# Side-chain changes in a minibinder against an Enterobacteriaceae glycosyltransferase

The target is a glycosyltransferase from Enterobacteriaceae.

Target sequence: MKVSIITVTYNSEKTLRDTLESIELQTYKDIEYIIIDGGSTDNTLKLINEVSTRVTKCLSESDNGIYDALNKGINLSTGDIIGFVHSDDLLARPDIIETIVSRFHETKADVVYGDLVLIINNNN

Starting binder sequence: EINLVYDPDLPNVAFTAKNGEWKKHARFFEKGTALIFEKKGVLLIYFDSKKKGHVLLVVRVDKNISDEEAEKIAEEIVKKFQ

The predicted pose of the binder on its target:
């Protein structure tokens, strides 16, 4: 099962190393790591090249904001499951992706999610 | 329908099966960014709220909803939690 992970970056030199390293440390191997950079002028692109061996696709170009970049990442993705890790966030343990994949296998889930607020709205 | 699986040992992540049926798009709203996933009359909206933290919002809608109408509904609901 291929997992697509999308990270959007713009002038993220202060936080991105931790993000990149957390993806590198994942025990799961079949990761498509997509980085969409909005034309960074700081050390962001240098960090990507130095730290990440898992980056499958890196697109750097000016964009019209974060949602434009996220949509580019979605369109490039080819994985069986898709998720997002922001450039100032990280995967807190090495087994996060492996655990997520196990839940998809066990449950035929449409979505696997963790410690967040779930709200259900019946818009009738 | 839609099968949502909670794992209390996972952090504030959400991953979605791409089994050919989900439309996936990001939208920037006045009060932040939301990721909108749509499948057969269900919107999944993932966003960060200052008041509630990371939120997964599930909204049932018309199966034939347009992208524009889905975005309006998502924006209206996301505003309530900012």
């Amino acid at each position: 099962m291929k997992v697509s992970i999308i990270t959007v970056t713009y002038n993220s030199e202060k936080t991105l190393r931790d993000t990149l390293e957390s993806i590198e440390l994942q025990t799961y191997k079949d990761i498509e790591y997509i980085i969409i950079d909005g034309g960074s002028t700081d050390n962001t692109l240098k960090l990507i090249n130095e730290v990440s061996t898992r980056v499958t696709k890196c697109l750097s170009e000016s964009d019209n904001g974060i949602y434009d970049a996220l949509n580019k990442g979605i369109n490039l993705s080819t994985g069986d499951i898709i998720g997002f890790v922001h450039s100032d966030d990280l995967l807190a343990r090495p087994d996060i992706i492996e655990t997520i994949v196990s839940r998809f296998h066990e449950t035929k889930a449409d979505v696997v999610y963790g410690d967040l607020v779930l709200i259900i709205n019946n818009n009738n | 329908e839609i099968n949502l699986v909670y794992d209390p040992d996972l952090p504030n992540v959400a991953f979605t099966a791409k089994n050919g049926e989900w439309k996936k798009h990001a939208r920037f709203f006045e009060k932040g960014t939301a990721l909108i996933f749509e499948k057969k009359g269900v919107l999944l909206i993932y966003f960060d709220s200052k008041k509630k933290g990371h939120v997964l919002l599930v909204v049932r809608v018309d199966k034939n909803i347009s992208d524009e109408e889905a975005e309006k509904i998502a924006e209206e609901i996301v505003k309530k939690f900012q």

All structures and binding effects described here are computed predictions, not experimental measurements.

(1) The first candidate introduces F37V/L56W into the starting binder, the initial baseline. Binder Phe37 rests against target Phe84, while binder Leu56 contacts target Leu116 and Leu118 and pairs with the Val117 backbone. The changes are predicted to be damaging. No reliable bound arrangement emerges, so the cause is unclear, although lost aromatic packing or crowding by tryptophan could contribute.

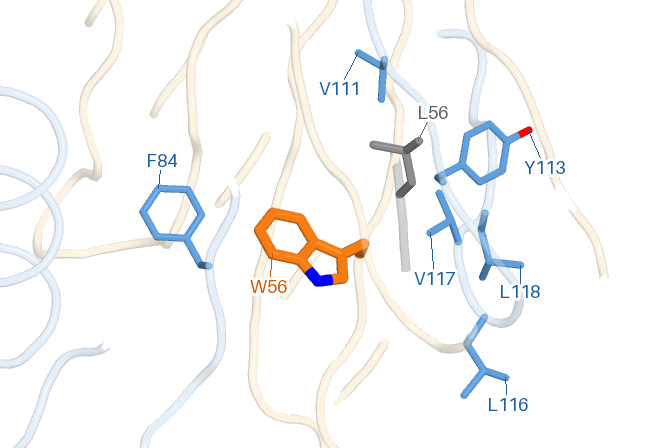
L56W near target Leu116, Val117 and Leu118, with the old side chain in gray, the new one in orange and target residues in blue. Throughout, dashed lines are the polar contacts of just the one model drawn; only those that persist from model to model count as bonds in the text.

(2) In L57V/V58M, the residues replaced are binder Leu57, which touches target Ile119, and binder Val58, whose backbone pairs with target Ile119 and Asn121. The predicted effect is neutral, and the baseline stands. Valine retains the Ile119 contact, and methionine keeps the pairing while reaching target Ile120. Main-chain hydrogen bonds probably make this stretch tolerant of conservative changes.

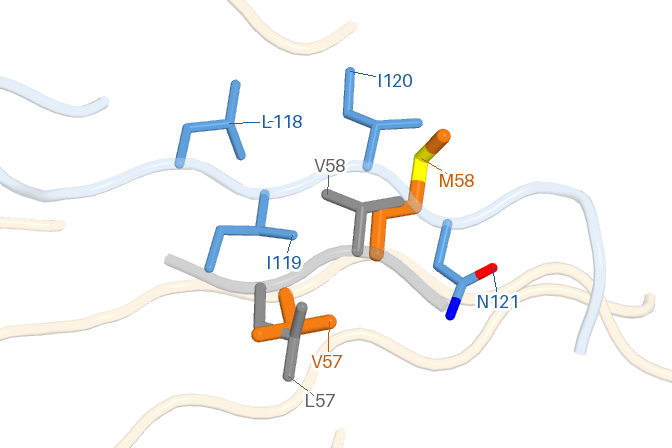
L57V/V58M beside target residues Leu118 to Asn121.

(3) Next comes F15M/L44Y/R60S. Binder Phe15 lies in a hydrophobic target pocket that includes Val3, Ile82, Ile97, Ile100 and Phe104; binder Leu44 and Arg60 touch target Val111 and Asn122, respectively. The modelled interaction gets much weaker. The binder cannot be placed with confidence, and while poorer pocket filling is plausible, no single change can be blamed.

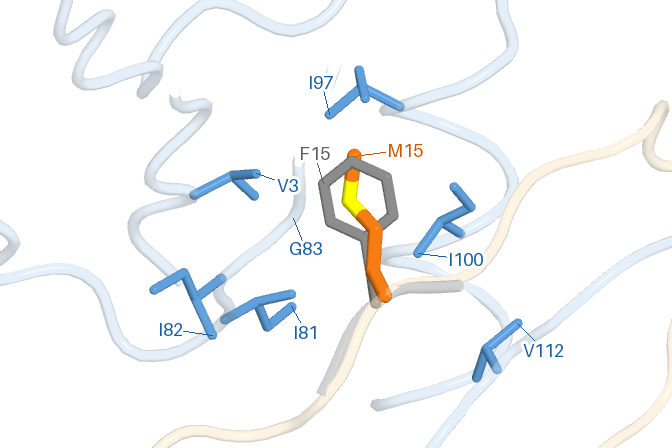
F15M among target Val3, Ile82, Ile97 and Ile100.

(4) L35F enlarges a binder leucine that contacts target Leu70 and Phe84. It is predicted to be tolerated, without displacing the baseline. The ring keeps Phe84 but loses Leu70, suggesting that extra bulk rearranges the packing for no net benefit.

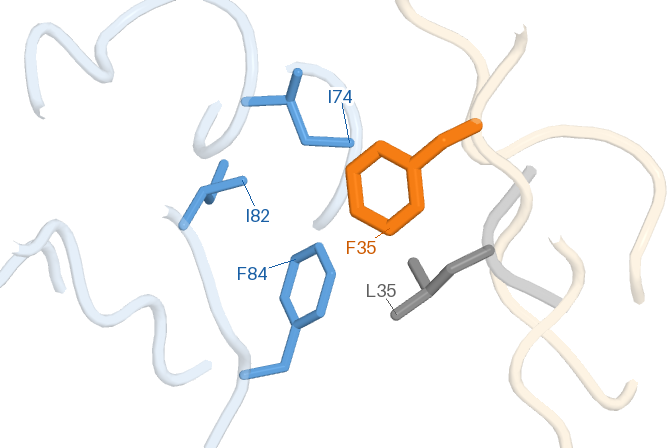
L35F near target Ile74, Ile82 and Phe84, with the old binder superimposed on the new pose.

(5) T16I/N19D/L57T alters binder Thr16, which pairs with the backbone of target Ile82, binder Asn19, which grazes target Asp80, and binder Leu57, which lies against target Ile119. The combination is predicted to be beneficial and becomes the baseline. Isoleucine keeps the pairing and adds contact with target Val111, threonine still meets Ile119, and aspartate sits near the like charge of target Asp110. Better hydrophobic packing may outweigh that repulsion, though the contributions are not separated.

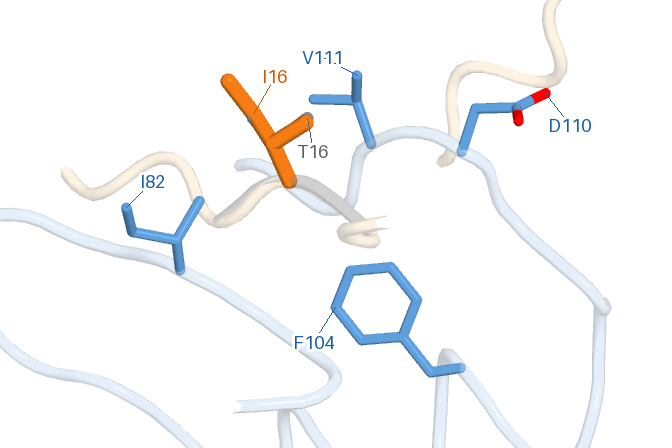
T16I with target Ile82, Phe104, Asp110 and Val111.

(6) H54K replaces a binder histidine that hydrogen-bonds to target Asp89 and pairs with the backbone of target Val117. The modelled interaction gets stronger, and the change is carried forward. Lysine preserves the pairing and forms a salt bridge with Asp89. Its dependable positive charge probably suits the carboxylate better than a largely neutral histidine does.

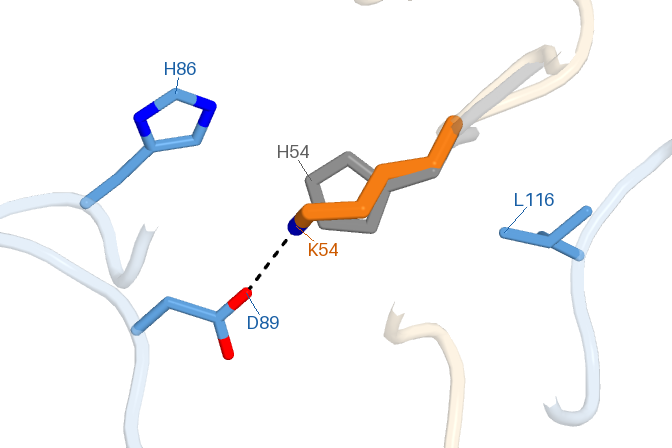
H54K beside target His86, Asp89 and Leu116.

(7) A14R/K39M/L56Q involves binder Ala14, which lightly brushes the target strands around Ile82 and Val112, and binder Lys39, which forms a salt bridge with target Asp110. Binder Leu56 contacts target Leu118 and pairs with the neighbouring backbone. This candidate is predicted to be severely deleterious. It yields no dependable complex; crowding by arginine, removal of the bridging charge and a polar group at a hydrophobic site are all possible causes.

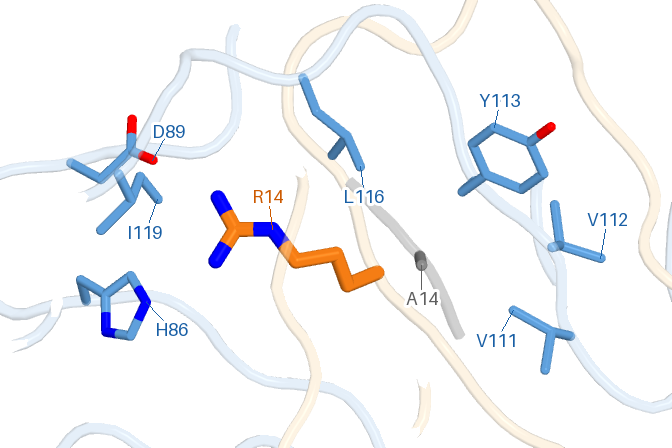
A14R with target His86, Asp89, Val111 and Tyr113.

(8) With D7W/A26S, the changes fall on binder Asp7, salt-bridged to target Arg103, and binder Ala26, which nestles against target Tyr67 and Leu70 and bonds through its backbone to Asn71. Predicted binding weakens. Tryptophan gives up the bridge and meets target Ile96, Thr99 and Ile100, while binder Leu10 loses the first two of these; serine touches only Asn71. A new salt bridge from binder Asp9 to target Arg93 apparently fails to compensate.

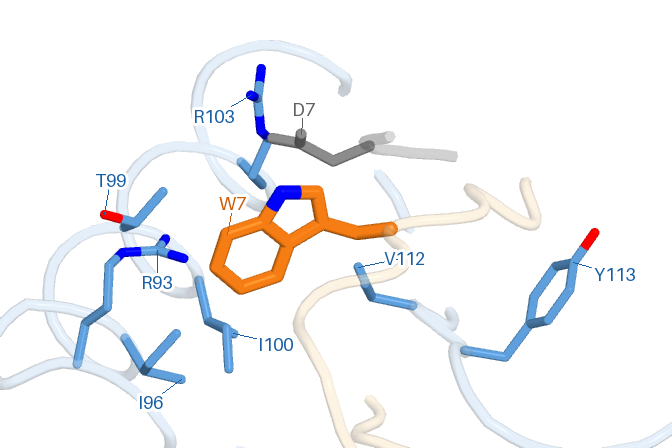
D7W near target Ile96, Thr99, Ile100 and Arg103.

(9) F37Y/L56F revisits binder Phe37, against target Phe84, and binder Leu56, which contacts target Leu118 and pairs with Val117 and Ile119. The pair is predicted to be damaging. Tyrosine leaves Phe84 and only skims target Ile74 and Ile82. The new phenylalanine meets target Val111 and Val117, and its backbone pairing moves to Leu118. Either the lost aromatic contact or the shifted pairing could be responsible.

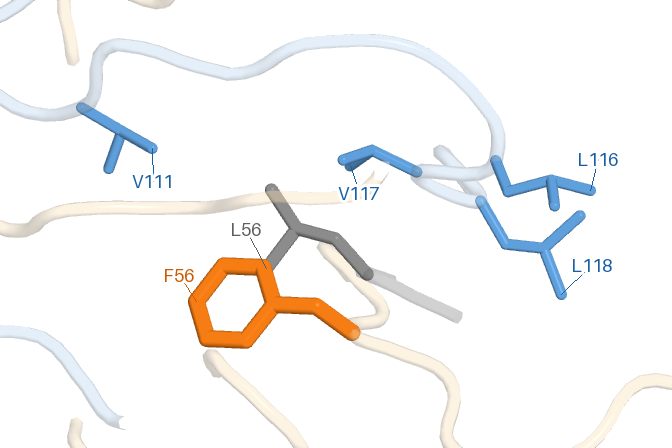
L56F with target Val111, Leu116, Val117 and Leu118.

(10) N3L/F15S replaces binder Asn3, whose side chain bonds to the backbone of target Thr107, and binder Phe15, which occupies the hydrophobic pocket. A large loss of binding is predicted. Leucine trades the hydrogen bond for packing on Thr107, while serine retains only the backbone pairing with target Val112. The emptied pocket is the likeliest cause, consistent with candidate 3, although neither candidate isolates position 15.

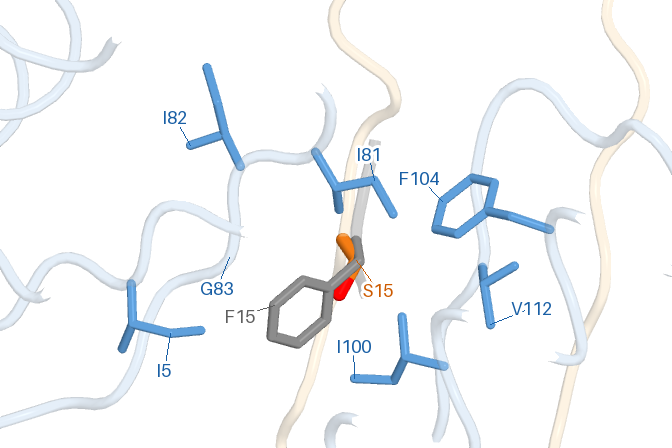
F15S among target Ile5, Ile82, Ile100 and Phe104.

(11) K54E reverses the charge of the binder lysine that bridges to target Asp89. The modelled interaction gets weaker. Glutamate now lies close to Asp89 and hydrogen-bonds to target His86, which loses its bond to binder Asp48. Lysine, histidine and glutamate thus rank in the order expected if charge complementarity governs this position.

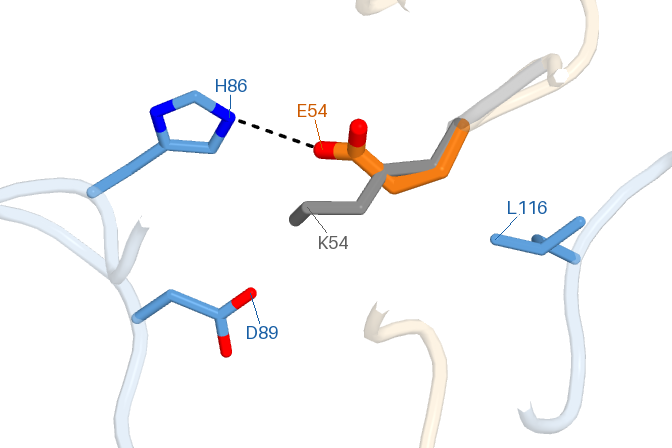
K54E beside target His86, Asp89 and Leu116.

(12) In I16Y/F28M/V58T, the outgoing binder residues are Ile16, against target Val111, Phe28, against target Tyr67, and Val58, paired with target Ile119 and Asn121. The set is predicted to be deleterious. Yet all these contacts persist, and tyrosine adds packing on target Ile82 and Phe84. Binder Val55 does lose target Val117, but the contacts offer no clear explanation.

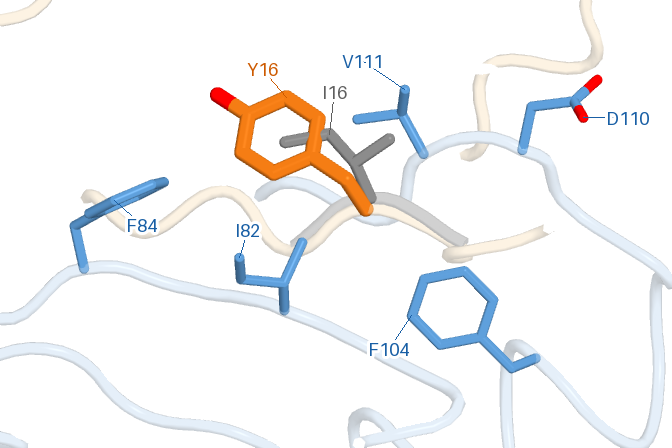
I16Y with target Ile82, Phe84 and Val111.

(13) I2L/A26F changes binder Ile2, which touches target Asp110, and binder Ala26, set against Tyr67, Leu70 and Asn71 of a target helix. Modelled binding declines. Leucine keeps its contact, whereas phenylalanine lies on target Asn71 and Ile74 without the backbone hydrogen bond, and binder Thr33 loses target Ile66. The larger residue may disturb how the binder's sheet sits on this helix.

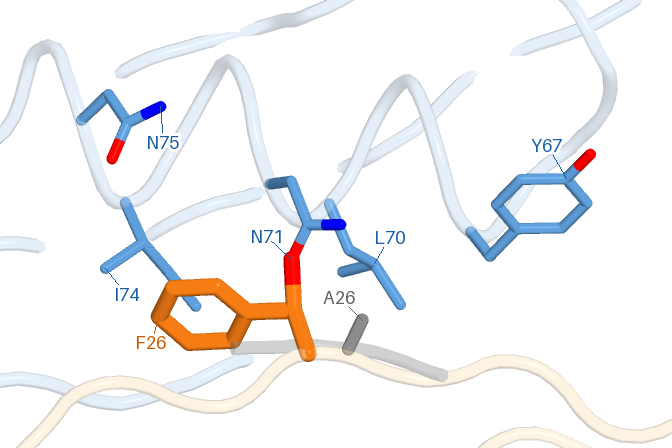
A26F near target Tyr67, Leu70, Asn71 and Ile74.

(14) D9E lengthens a binder loop residue whose backbone hydrogen-bonds to target Arg93. The change is predicted to be neutral and is not retained. Glutamate makes the same bond, presumably because a main-chain contact depends little on side-chain length.

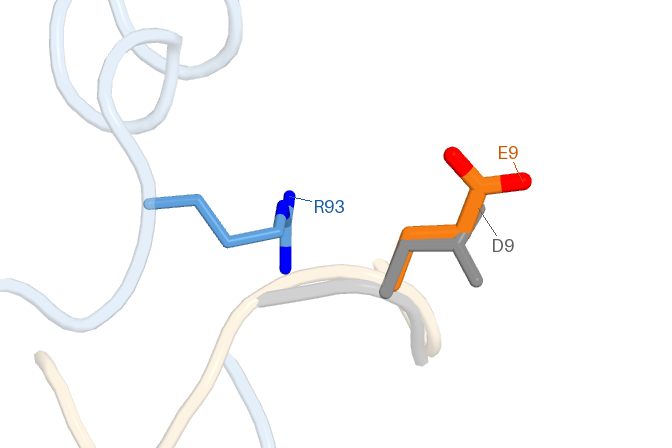
D9E beside target Arg93.

(15) D19N/H25F restores the starting residue in place of binder Asp19, which lies near target Asp110, and replaces binder His25, in marginal contact with target Asn71 and Ile74. This candidate is predicted to be advantageous and becomes the baseline. Asparagine hydrogen-bonds to target Ser77 and the Gly79 backbone, pairs with Asp80 and touches Ile82, although binder Lys18 lets go of Ser77 and Ile82. Phenylalanine remains peripheral, so relief of repulsion and the new bonds are the likelier explanation, though the changes are not tested apart.

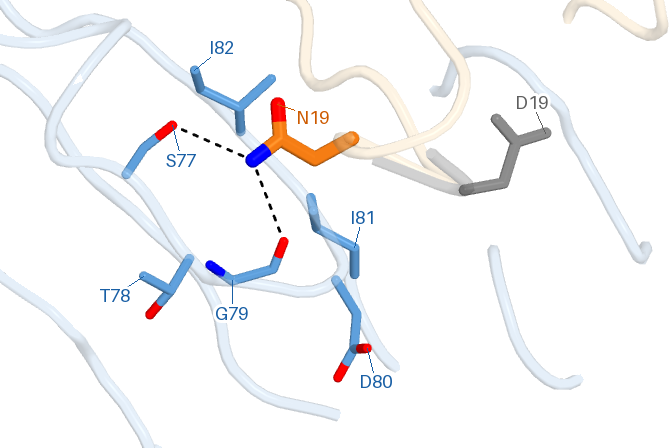
D19N near target Ser77, Gly79, Asp80 and Ile82, with the old binder superimposed on the new pose.

(16) Y6H/A26F/V55Y acts on binder Tyr6, against target Tyr113 and Gly114, binder Ala26, against target Tyr67 and Leu70, and binder Val55, against target Val117 and Ile119. The modelled interaction gets far weaker. All three keep their packing partners, and histidine adds a bond to the Gly114 backbone. However, position 26 again loses its hydrogen bond to target Asn71, and binder Asn19 loses those to target Ser77 and Gly79. These losses may contribute but do not clearly explain so large an effect.

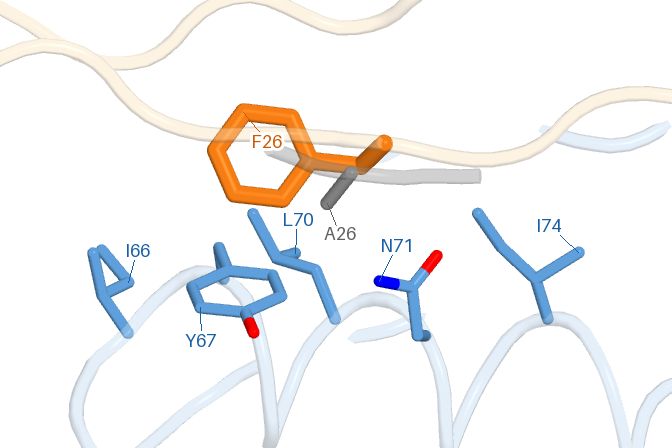
A26F with target Ile66, Tyr67, Leu70, Asn71 and Ile74.

(17) T33S removes a methyl group from binder Thr33, which contacts target Ile66 and Tyr67. This is predicted to be damaging. Serine keeps only Tyr67, and binder Asp7 also loses its packing against target Arg103. The methyl probably supplies a useful hydrophobic contact with Ile66.

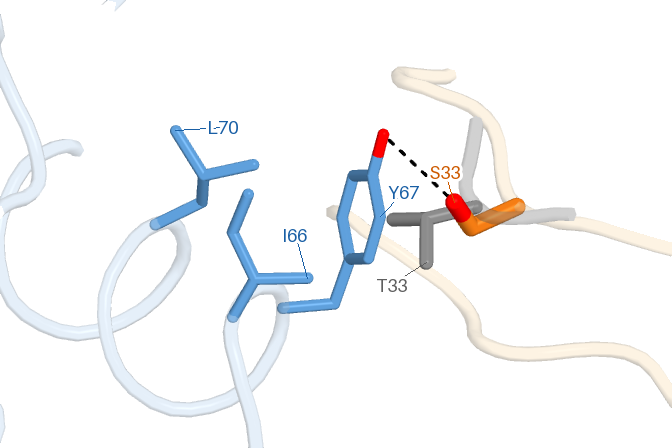
T33S beside target Ile66, Tyr67 and Leu70.

(18) R27K/R60E exchanges two binder arginines, the first just reaching target Tyr67 and Asn71, the second skimming target Ile120 to Asn123. Predicted binding is essentially unchanged, and the baseline is kept. Both replacements remain at the fringe, which probably explains why even a charge reversal matters little.

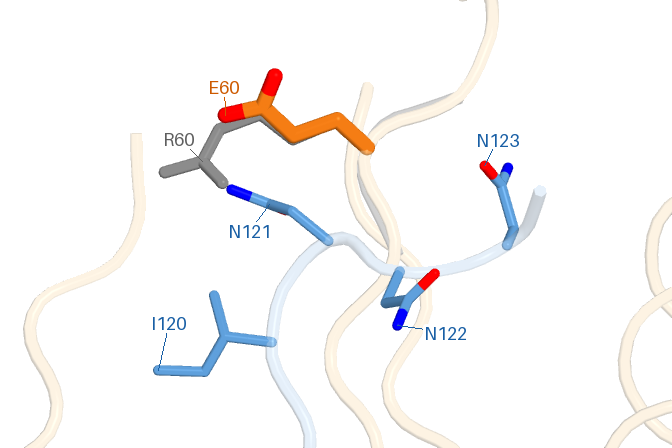
R60E near target residues Ile120 to Asn123.

(19) L10F/L44R/D48P alters binder Leu10, lodged against target Ile96, Thr99 and Ile100, binder Leu44, which grazes target Val111, and binder Asp48, hydrogen-bonded to target His86. The combination is predicted to be strongly deleterious. No trustworthy bound structure results. Proline could disrupt its strand, and the added bulk or charge could fit poorly, but these possibilities cannot be distinguished.

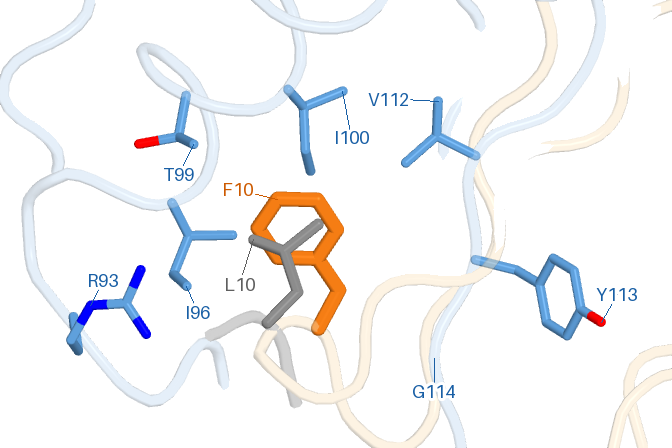
L10F with target Ile96, Thr99, Ile100 and Tyr113.

The best design overall is candidate 15. It differs from the start by T16I/H25F/H54K/L57T, and its modelled interaction is far stronger, with a confidently predicted interface.

Final binder sequence: EINLVYDPDLPNVAFIAKNGEWKKFARFFEKGTALIFEKKGVLLIYFDSKKKGKVLTVVRVDKNISDEEAEKIAEEIVKKFQ

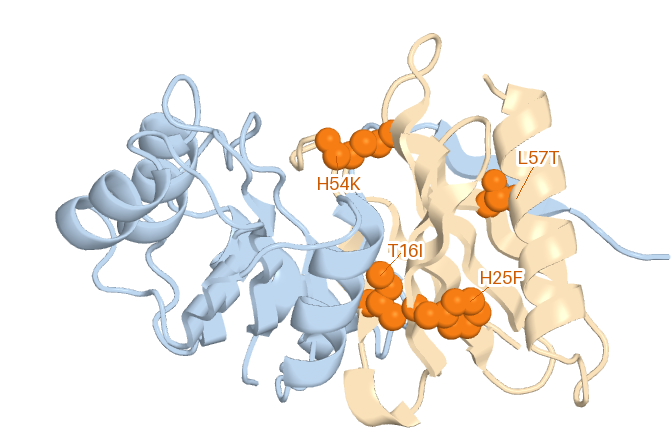
The final complex, with the target in pale blue, the binder in pale orange and side chains that differ from the start as orange spheres.

The predictions favor a binder that pairs its backbone with the target around Asp80 to Ile82 and Asp110 to Asn121, and covers the adjoining hydrophobic surfaces with closely fitting side chains. In the binder, these are Phe15 in the pocket, Leu10 beside target Ile96, Phe37 on target Phe84, Leu56 on target Leu118, and Ile16 near target Val111, although the evidence for each comes from combined changes. Against the target helix bearing Ile66 and Tyr67, the preferred binder residues are a small Ala26 and a methyl-bearing Thr33.

Among polar binder positions, the clearest predicted preference is for a positive charge at 54, facing target Asp89. A neutral amide appears to suit position 19, and the best design retains the salt bridges from binder Asp7 and Lys39 to target Arg103 and Asp110. Binder positions 9, 27, 35, 57 and 60 allow some variation. The predictions argue against an acid at 54 and, less directly, against an acid at 19, a smaller residue at 15, or aromatic bulk at 26 or 56.